Interviewer: How does a small protein grip a surface that combines a strand's hydrogen-bonding groups, greasy side chains and charges? The target is a radical SAM protein from Clostridiaceae.

Its sequence is: MPCGINNLLIGGYNDSREEIERLCSWIAEIDKNIPLHLSRYYPTYKFNAPATAVESIIRAREIAKKYLNYVYIGNVSNIDNSTYCPRCNNILVERKGYATRVLVDSNKCPDCGETIKIII

The 63-residue starting minibinder is: PSGAILHIVRIDGKIWLGIQEPGEEPFELPPYDDLERFLRAHRKALEDEALKAVIRKFFEENQ

Predicted complex (target, then binder):
Amino acid sequence: MPCGINNLLIGGYNDSREEIERLCSWIAEIDKNIPLHLSRYYPTYKFNAPATAVESIIRAREIAKKYLNYVYIGNVSNIDNSTYCPRCNNILVERKGYATRVLVDSNKCPDCGETIKIII
Amino acid sequence: PSGAILHIVRIDGKIWLGIQEPGEEPFELPPYDDLERFLRAHRKALEDEALKAVIRKFFEENQ
């Protein structure tokens, strides 16, 4: 049963490179295929901090992808949240806005044959 | 269960963790500093060994 993890990023508190790498290395020790969502904080939560800079979240995703095969961004509009093959980076599921288009018909990447471990 | 999400927030050394089942509303995470209490409250969702391992590691690294 695949489950996912959501990490709420709050600028200046838990969005440093060191924090992201620690979290991602812990997850990767268990299973690199666990999907990770990095979510933007908005100040409507109990905590009064500025909304997280989109650039910080994009940077966090790049860091996380060094450790984990499937990384997504939450609570940001007009962001690329497509699923890519972890081996060859071929697009497997296209996501634009709320539209989703599945580009594969098996659990194998059509370009390189890598087994796809996420539910599509 | 399919699609359960483990939510993680760390602020100033304090930890908020929560399990969201599919279809549930956005999280309201109480501050938990007791691993045993958290595991007990979410026994059903934590049948997934991978999620349980992440939670254990997170508590170990943030004590």

Designer: All structures and outcomes here are computed, not measured. The binder's first strand pairs with the target's backbone at Gly4, Asn6 and Leu8, while its second helix lies against target Trp26 and Ile30. Each step edits the best binder so far, the parent sequence.

Interviewer: What does D48N/L51I do?

Designer: Predicted binding is essentially unchanged, so the parent sequence stays. Both binder residues give up target Cys3. Loop residue Asn48 grazes target Pro2, and helix residue Ile51 meets target Ile5 and Ile34, apparently an even trade.

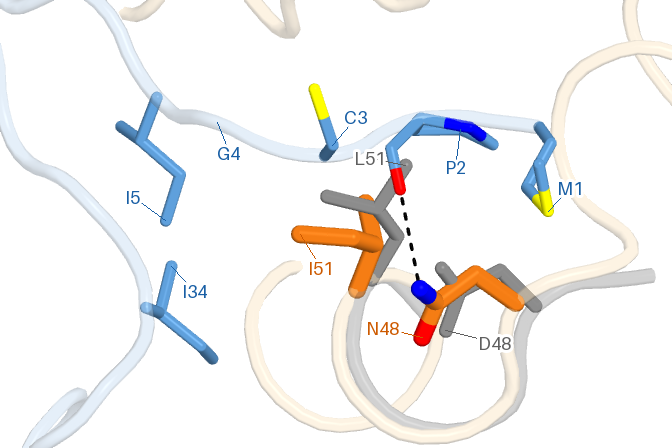
D48N/L51I near target Pro2, Cys3, Ile5 and Ile34, with old side chains gray, new ones orange and target residues blue. In every panel, a dashed line is a polar contact in that particular model; some don't hold up in repeat predictions, and the text doesn't count them.

Interviewer: And R10S/D12Y/A50W?

Designer: The calculation disfavors it, and the variant cannot be placed reliably. In the parent sequence, Arg10 forms a salt bridge with target Glu19, Asp12 rests against target Tyr13, and Ala50 skims target Ile30 and Ile34. Lost charge pairing or added bulk could be responsible.

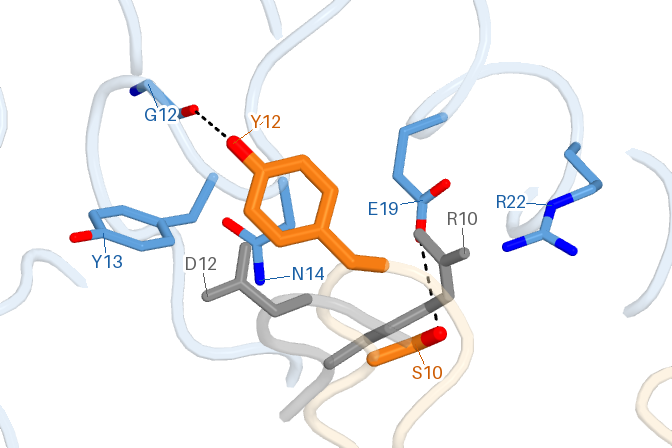
R10S and D12Y near target Tyr13, Asn14, Glu19 and Arg22.

Interviewer: How about I8F/E61M?

Designer: The modelled interface improves, and both edits are kept. Binder Phe8 preserves the strand's backbone hydrogen bonds while its packing moves from target Ile5 to Asn7 and Leu23. Binder Met61 retains glutamate's contact with target Trp26 and adds Leu23, a greasy patch that plausibly suits an uncharged side chain.

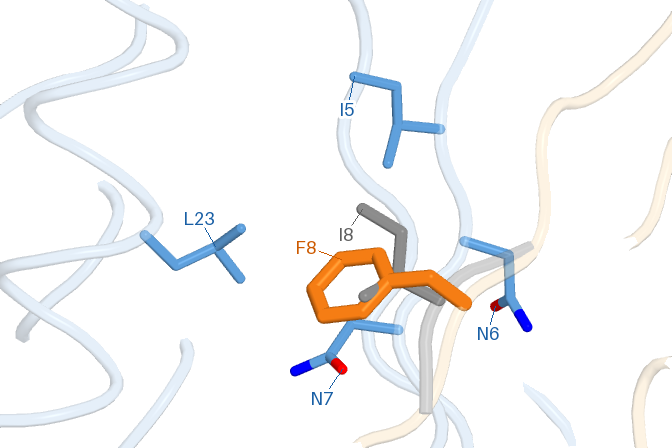
I8F beside target Ile5, Asn6, Asn7 and Leu23.

Interviewer: What comes of A4I/I5T/F8V?

Designer: This is expected to be a stronger binder and becomes the parent sequence. Binder Ile4 adds packing against target Pro2, although Thr5 and Val8 touch less than their predecessors. Binder Val54 gains packing and a backbone hydrogen bond with target Trp26, so perhaps a slimmer strand lets the helix settle.

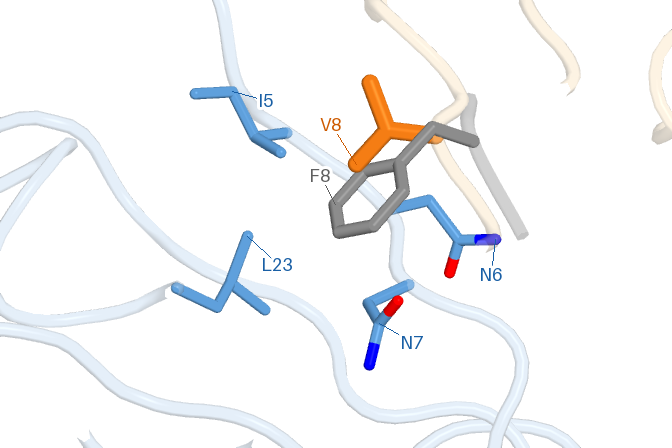
F8V beside target Ile5, Asn6, Asn7 and Leu23.

Interviewer: What about R10N/V54M?

Designer: Predicted binding is much weaker. Binder Asn10, short and neutral, loses the salt bridge to target Glu19 and the backbone hydrogen bond to Asn14. Binder Met54 keeps target Ile30 but exchanges Trp26 for Cys3. Either loss could matter.

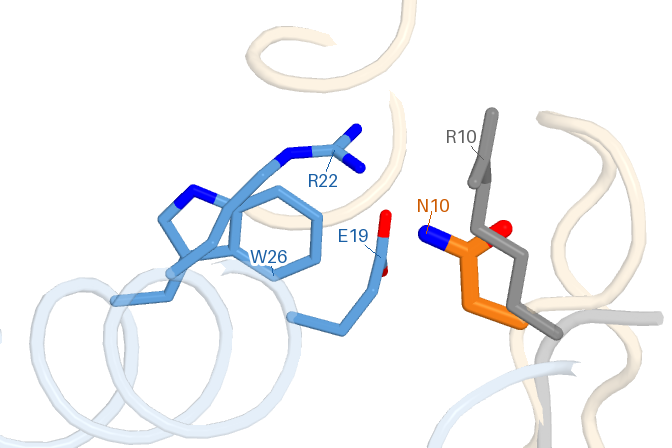
R10N with target Glu19, Arg22 and Trp26.

Interviewer: And V54I/F58L, both in the second helix?

Designer: The modelled interface deteriorates sharply. Binder Ile54 meets target Ile5, Ile30 and Ile34 but leaves Trp26. Binder Leu58 only brushes target Leu23 and Trp26, where phenylalanine sits snugly. Hydrophobicity without the matching shape seems insufficient.

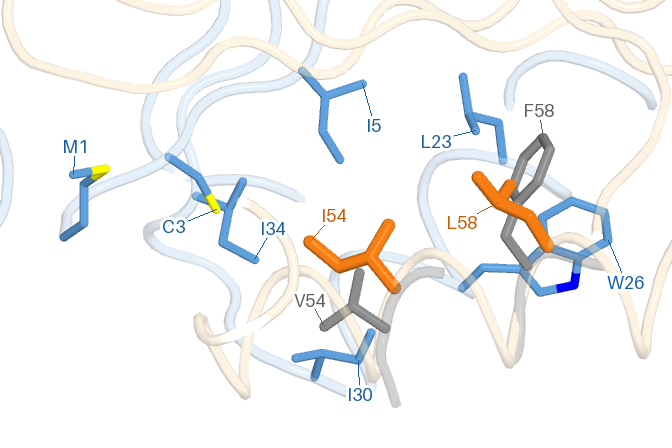
V54I/F58L among target Ile5, Leu23, Trp26, Ile30 and Ile34.

Interviewer: How does I11R/L51I/M61F fare?

Designer: It is strongly disfavored by the calculation, with no dependable bound arrangement. Binder Ile11 normally nestles against target Ile10, Tyr13 and Phe47, probably a poor home for a charge. The other edits may contribute: in the parent sequence, Leu51 touches target Pro2, though Met61 now has no steady partner.

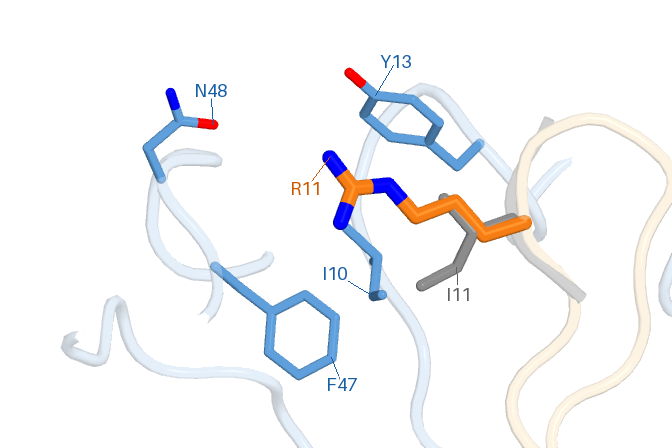
I11R near target Ile10, Tyr13 and Phe47.

Interviewer: And I4V/I11N?

Designer: A much weaker binder is expected, again without a trustworthy pose. Valine shortens the side chain that meets target Pro2, while asparagine offers a polar amide to target Ile10, Tyr13 and Phe47. Both steps suggest that binder position 11 should be nonpolar, though neither isolates it.

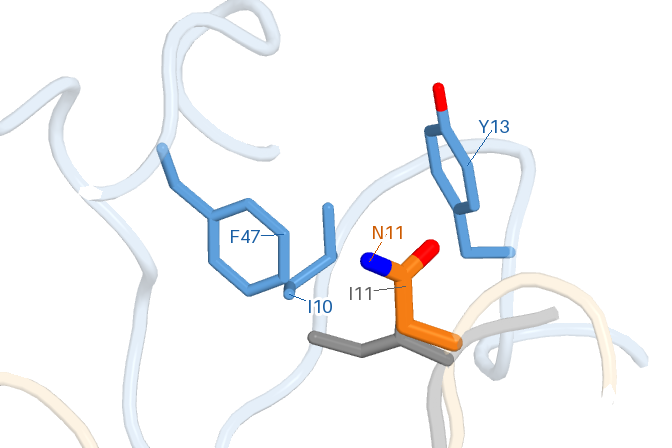
I11N near target Ile10, Tyr13 and Phe47.

Interviewer: What happens with V8I/P30S/M61Q?

Designer: Predicted binding weakens greatly. Binder Ile8 gains contact with target Ile5 and a backbone bond to Leu8, binder Gln61 reaches target Arg22 and Trp26, and binder position 30 remains uninvolved. Elsewhere, binder Ile4 and Glu28 lose target Pro2 and Thr44, respectively. These mixed changes do not readily explain so large a drop.

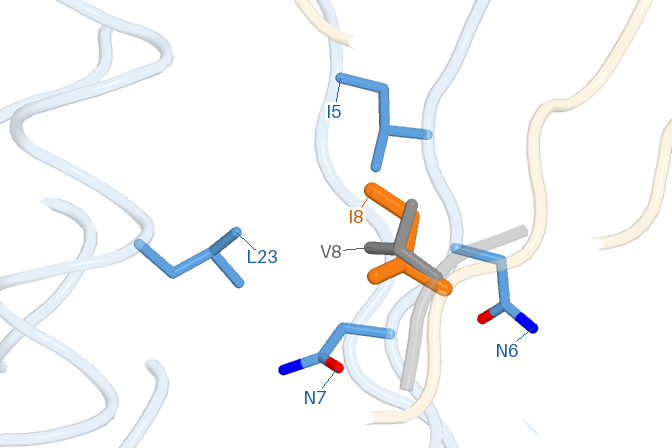
V8I beside target Ile5, Asn6, Asn7 and Leu23.

Interviewer: What about R10Y/D12Y?

Designer: The calculation heavily disfavors the pair and gives no reliable placement. Tyrosine cannot reproduce binder Arg10's salt bridge with target Glu19, and a second ring might crowd the loop beside target Tyr13.

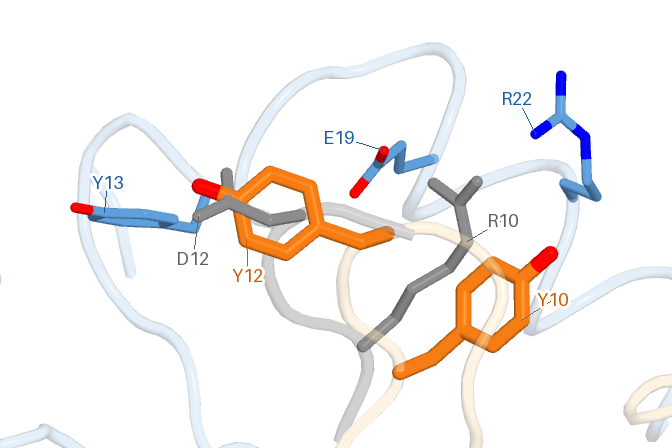
R10Y/D12Y near target Tyr13, Glu19 and Arg22.

Interviewer: And K57E/M61I?

Designer: Predicted binding stays about level, and the edits are not kept. Reversing binder Lys57's charge removes its salt bridge with target Glu29, while binder position 61 lacks a steady contact either way. That bridge appears dispensable, perhaps because water competes well for surface charges.

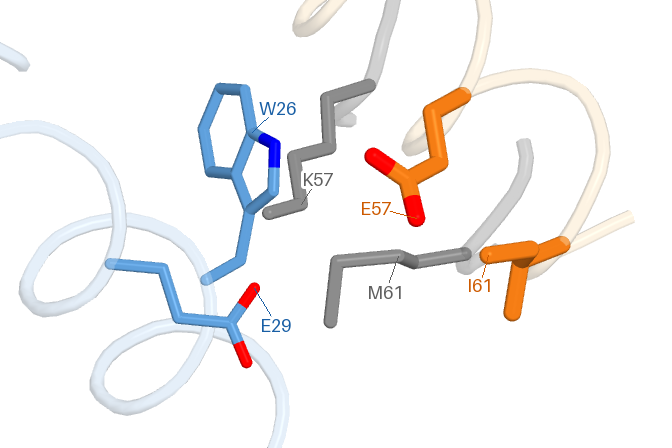
K57E/M61I with target Trp26 and Glu29.

Interviewer: How does E28L/F58H turn out?

Designer: It is expected to be a far weaker binder, and its pose is uncertain. The edits replace binder Glu28, which touches target Thr44, and binder Phe58, which lies against target Leu23 and Trp26. Histidine's smaller, more polar ring may suit that patch poorly.

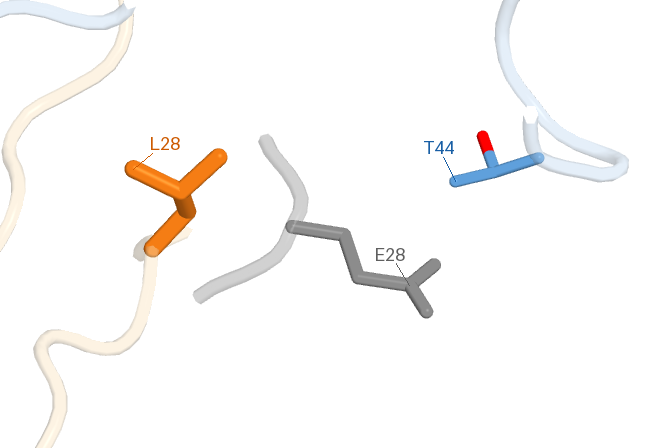
E28L near target Thr44, with the variant laid onto the parent sequence's pose.

Interviewer: What does P1L/K57M/F58L give?

Designer: The modelled interface deteriorates. Binder position 1 has no steady contact before or after, and Met57 trades the bridge to target Glu29 for packing against Trp26 and Ile30. Binder Leu58 loses target Trp26 and scarcely reaches Leu23, again suggesting that the ring matters.

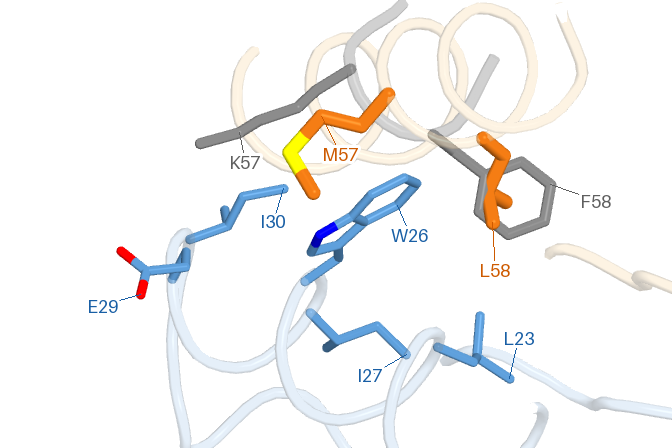
K57M and F58L near target Leu23, Trp26, Glu29 and Ile30.

Interviewer: And T5M/F58Y?

Designer: This step is favored by the calculation, and both edits enter the parent sequence. Where binder Thr5 meets only target Ile5, the longer methionine also spans Gly4, Asn6 and His37. Binder Tyr58 preserves the ring's contacts with target Leu23 and Trp26. Broader strand packing is a plausible cause, though the edits are not separated.

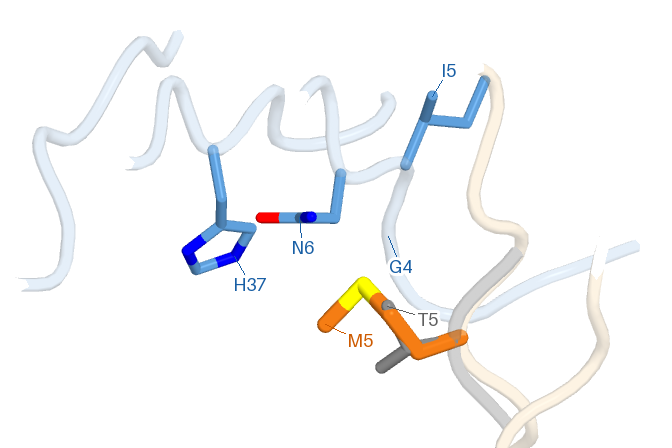
T5M beside target Gly4, Ile5, Asn6 and His37.

Interviewer: What follows from I4K/V8R?

Designer: Predicted binding is far weaker. Binder Lys4 loses target Pro2, and binder Arg8 gains hydrogen bonds to target Asn7 and Leu8 but exchanges Trp26 for Leu23. Binder Tyr58 loses that leucine, and Val54 its hydrogen bond to target Trp26. A long, charged side chain may disturb the helix's seating.

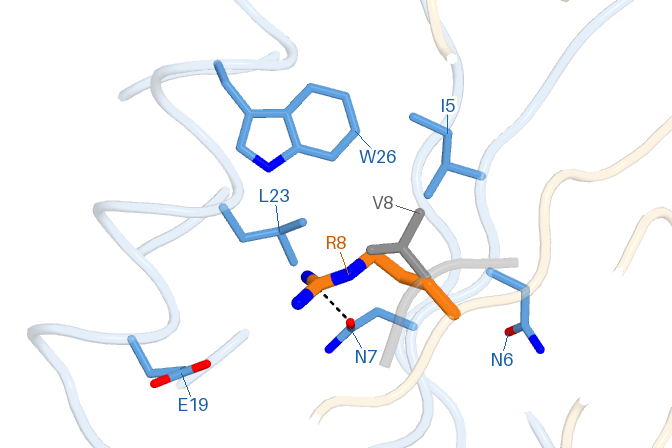
V8R among target Asn7, Glu19, Leu23 and Trp26.

Interviewer: How about L6F/R10K/L51Y?

Designer: The modelled interface deteriorates severely, and the pose shifts. Binder Phe6 keeps its backbone bonds but swaps target Pro2 and Ile5 for Cys3, while binder Tyr51 loses target Met1 and Pro2. Binder Lys10 still bonds to target Asn14 but misses Glu19, so positive charge alone does not guarantee that bridge.

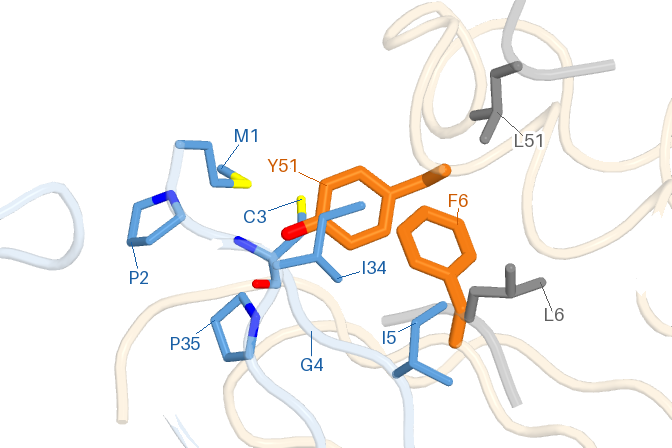
L6F and L51Y near target Met1, Pro2, Cys3 and Ile5.

Interviewer: And G3M/V9A?

Designer: Predicted binding is stronger, and both edits are kept. Binder Gly3 only grazes target Cys3, whereas methionine lies against Met1, Cys3 and Pro35. Binder Ala9 loosens contact with target Leu8, while binder Leu6 gains target Trp26. The added nonpolar packing may outweigh the loss.

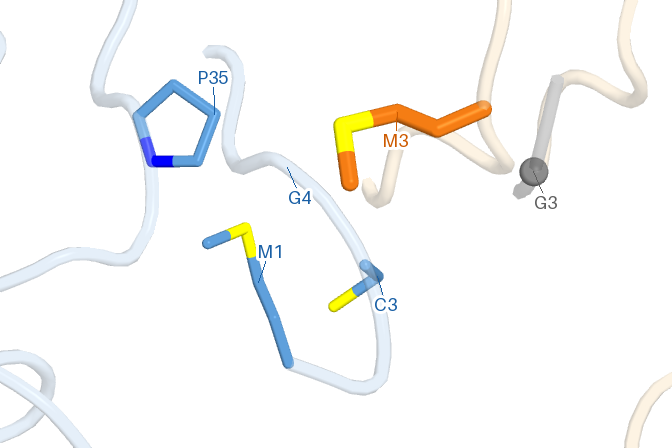
G3M beside target Met1, Cys3, Gly4 and Pro35.

Interviewer: Which design is best overall?

Designer: That one, carrying G3M/A4I/I5M/I8V/V9A/F58Y/E61M. It is expected to be a much stronger binder than the start, and its interface is confidently modelled.

Its sequence is: PSMIMLHVARIDGKIWLGIQEPGEEPFELPPYDDLERFLRAHRKALEDEALKAVIRKYFEMNQ

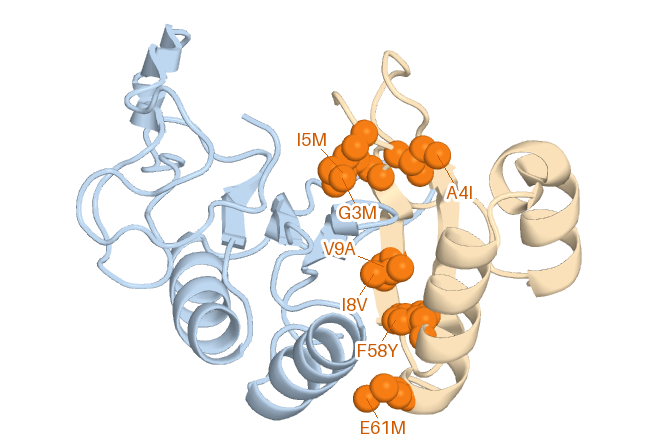
The final complex, with the target pale blue, the binder pale orange and side chains that differ from the start as orange spheres.

Interviewer: So what does this target want from a binder?

Designer: The predictions favor backbone pairing from binder positions 4, 6 and 8 to target Gly4, Asn6 and Leu8, surrounded by nonpolar side chains: long methionines at 3 and 5, isoleucine at 4, leucine at 6 and compact valine at 8. Further along, they favor binder Arg10 facing target Glu19, and binder Ile11 against target Ile10, Tyr13 and Phe47.

On the binder's helix, they favor valine at 54 and phenylalanine or tyrosine at 58 against target Trp26, while position 57 seems more tolerant. They argue against replacing Arg10, putting charge at 8, making 11 polar, enlarging 54 or shrinking the side chain at 58. Because every step combines edits, each of these preferences remains an inference.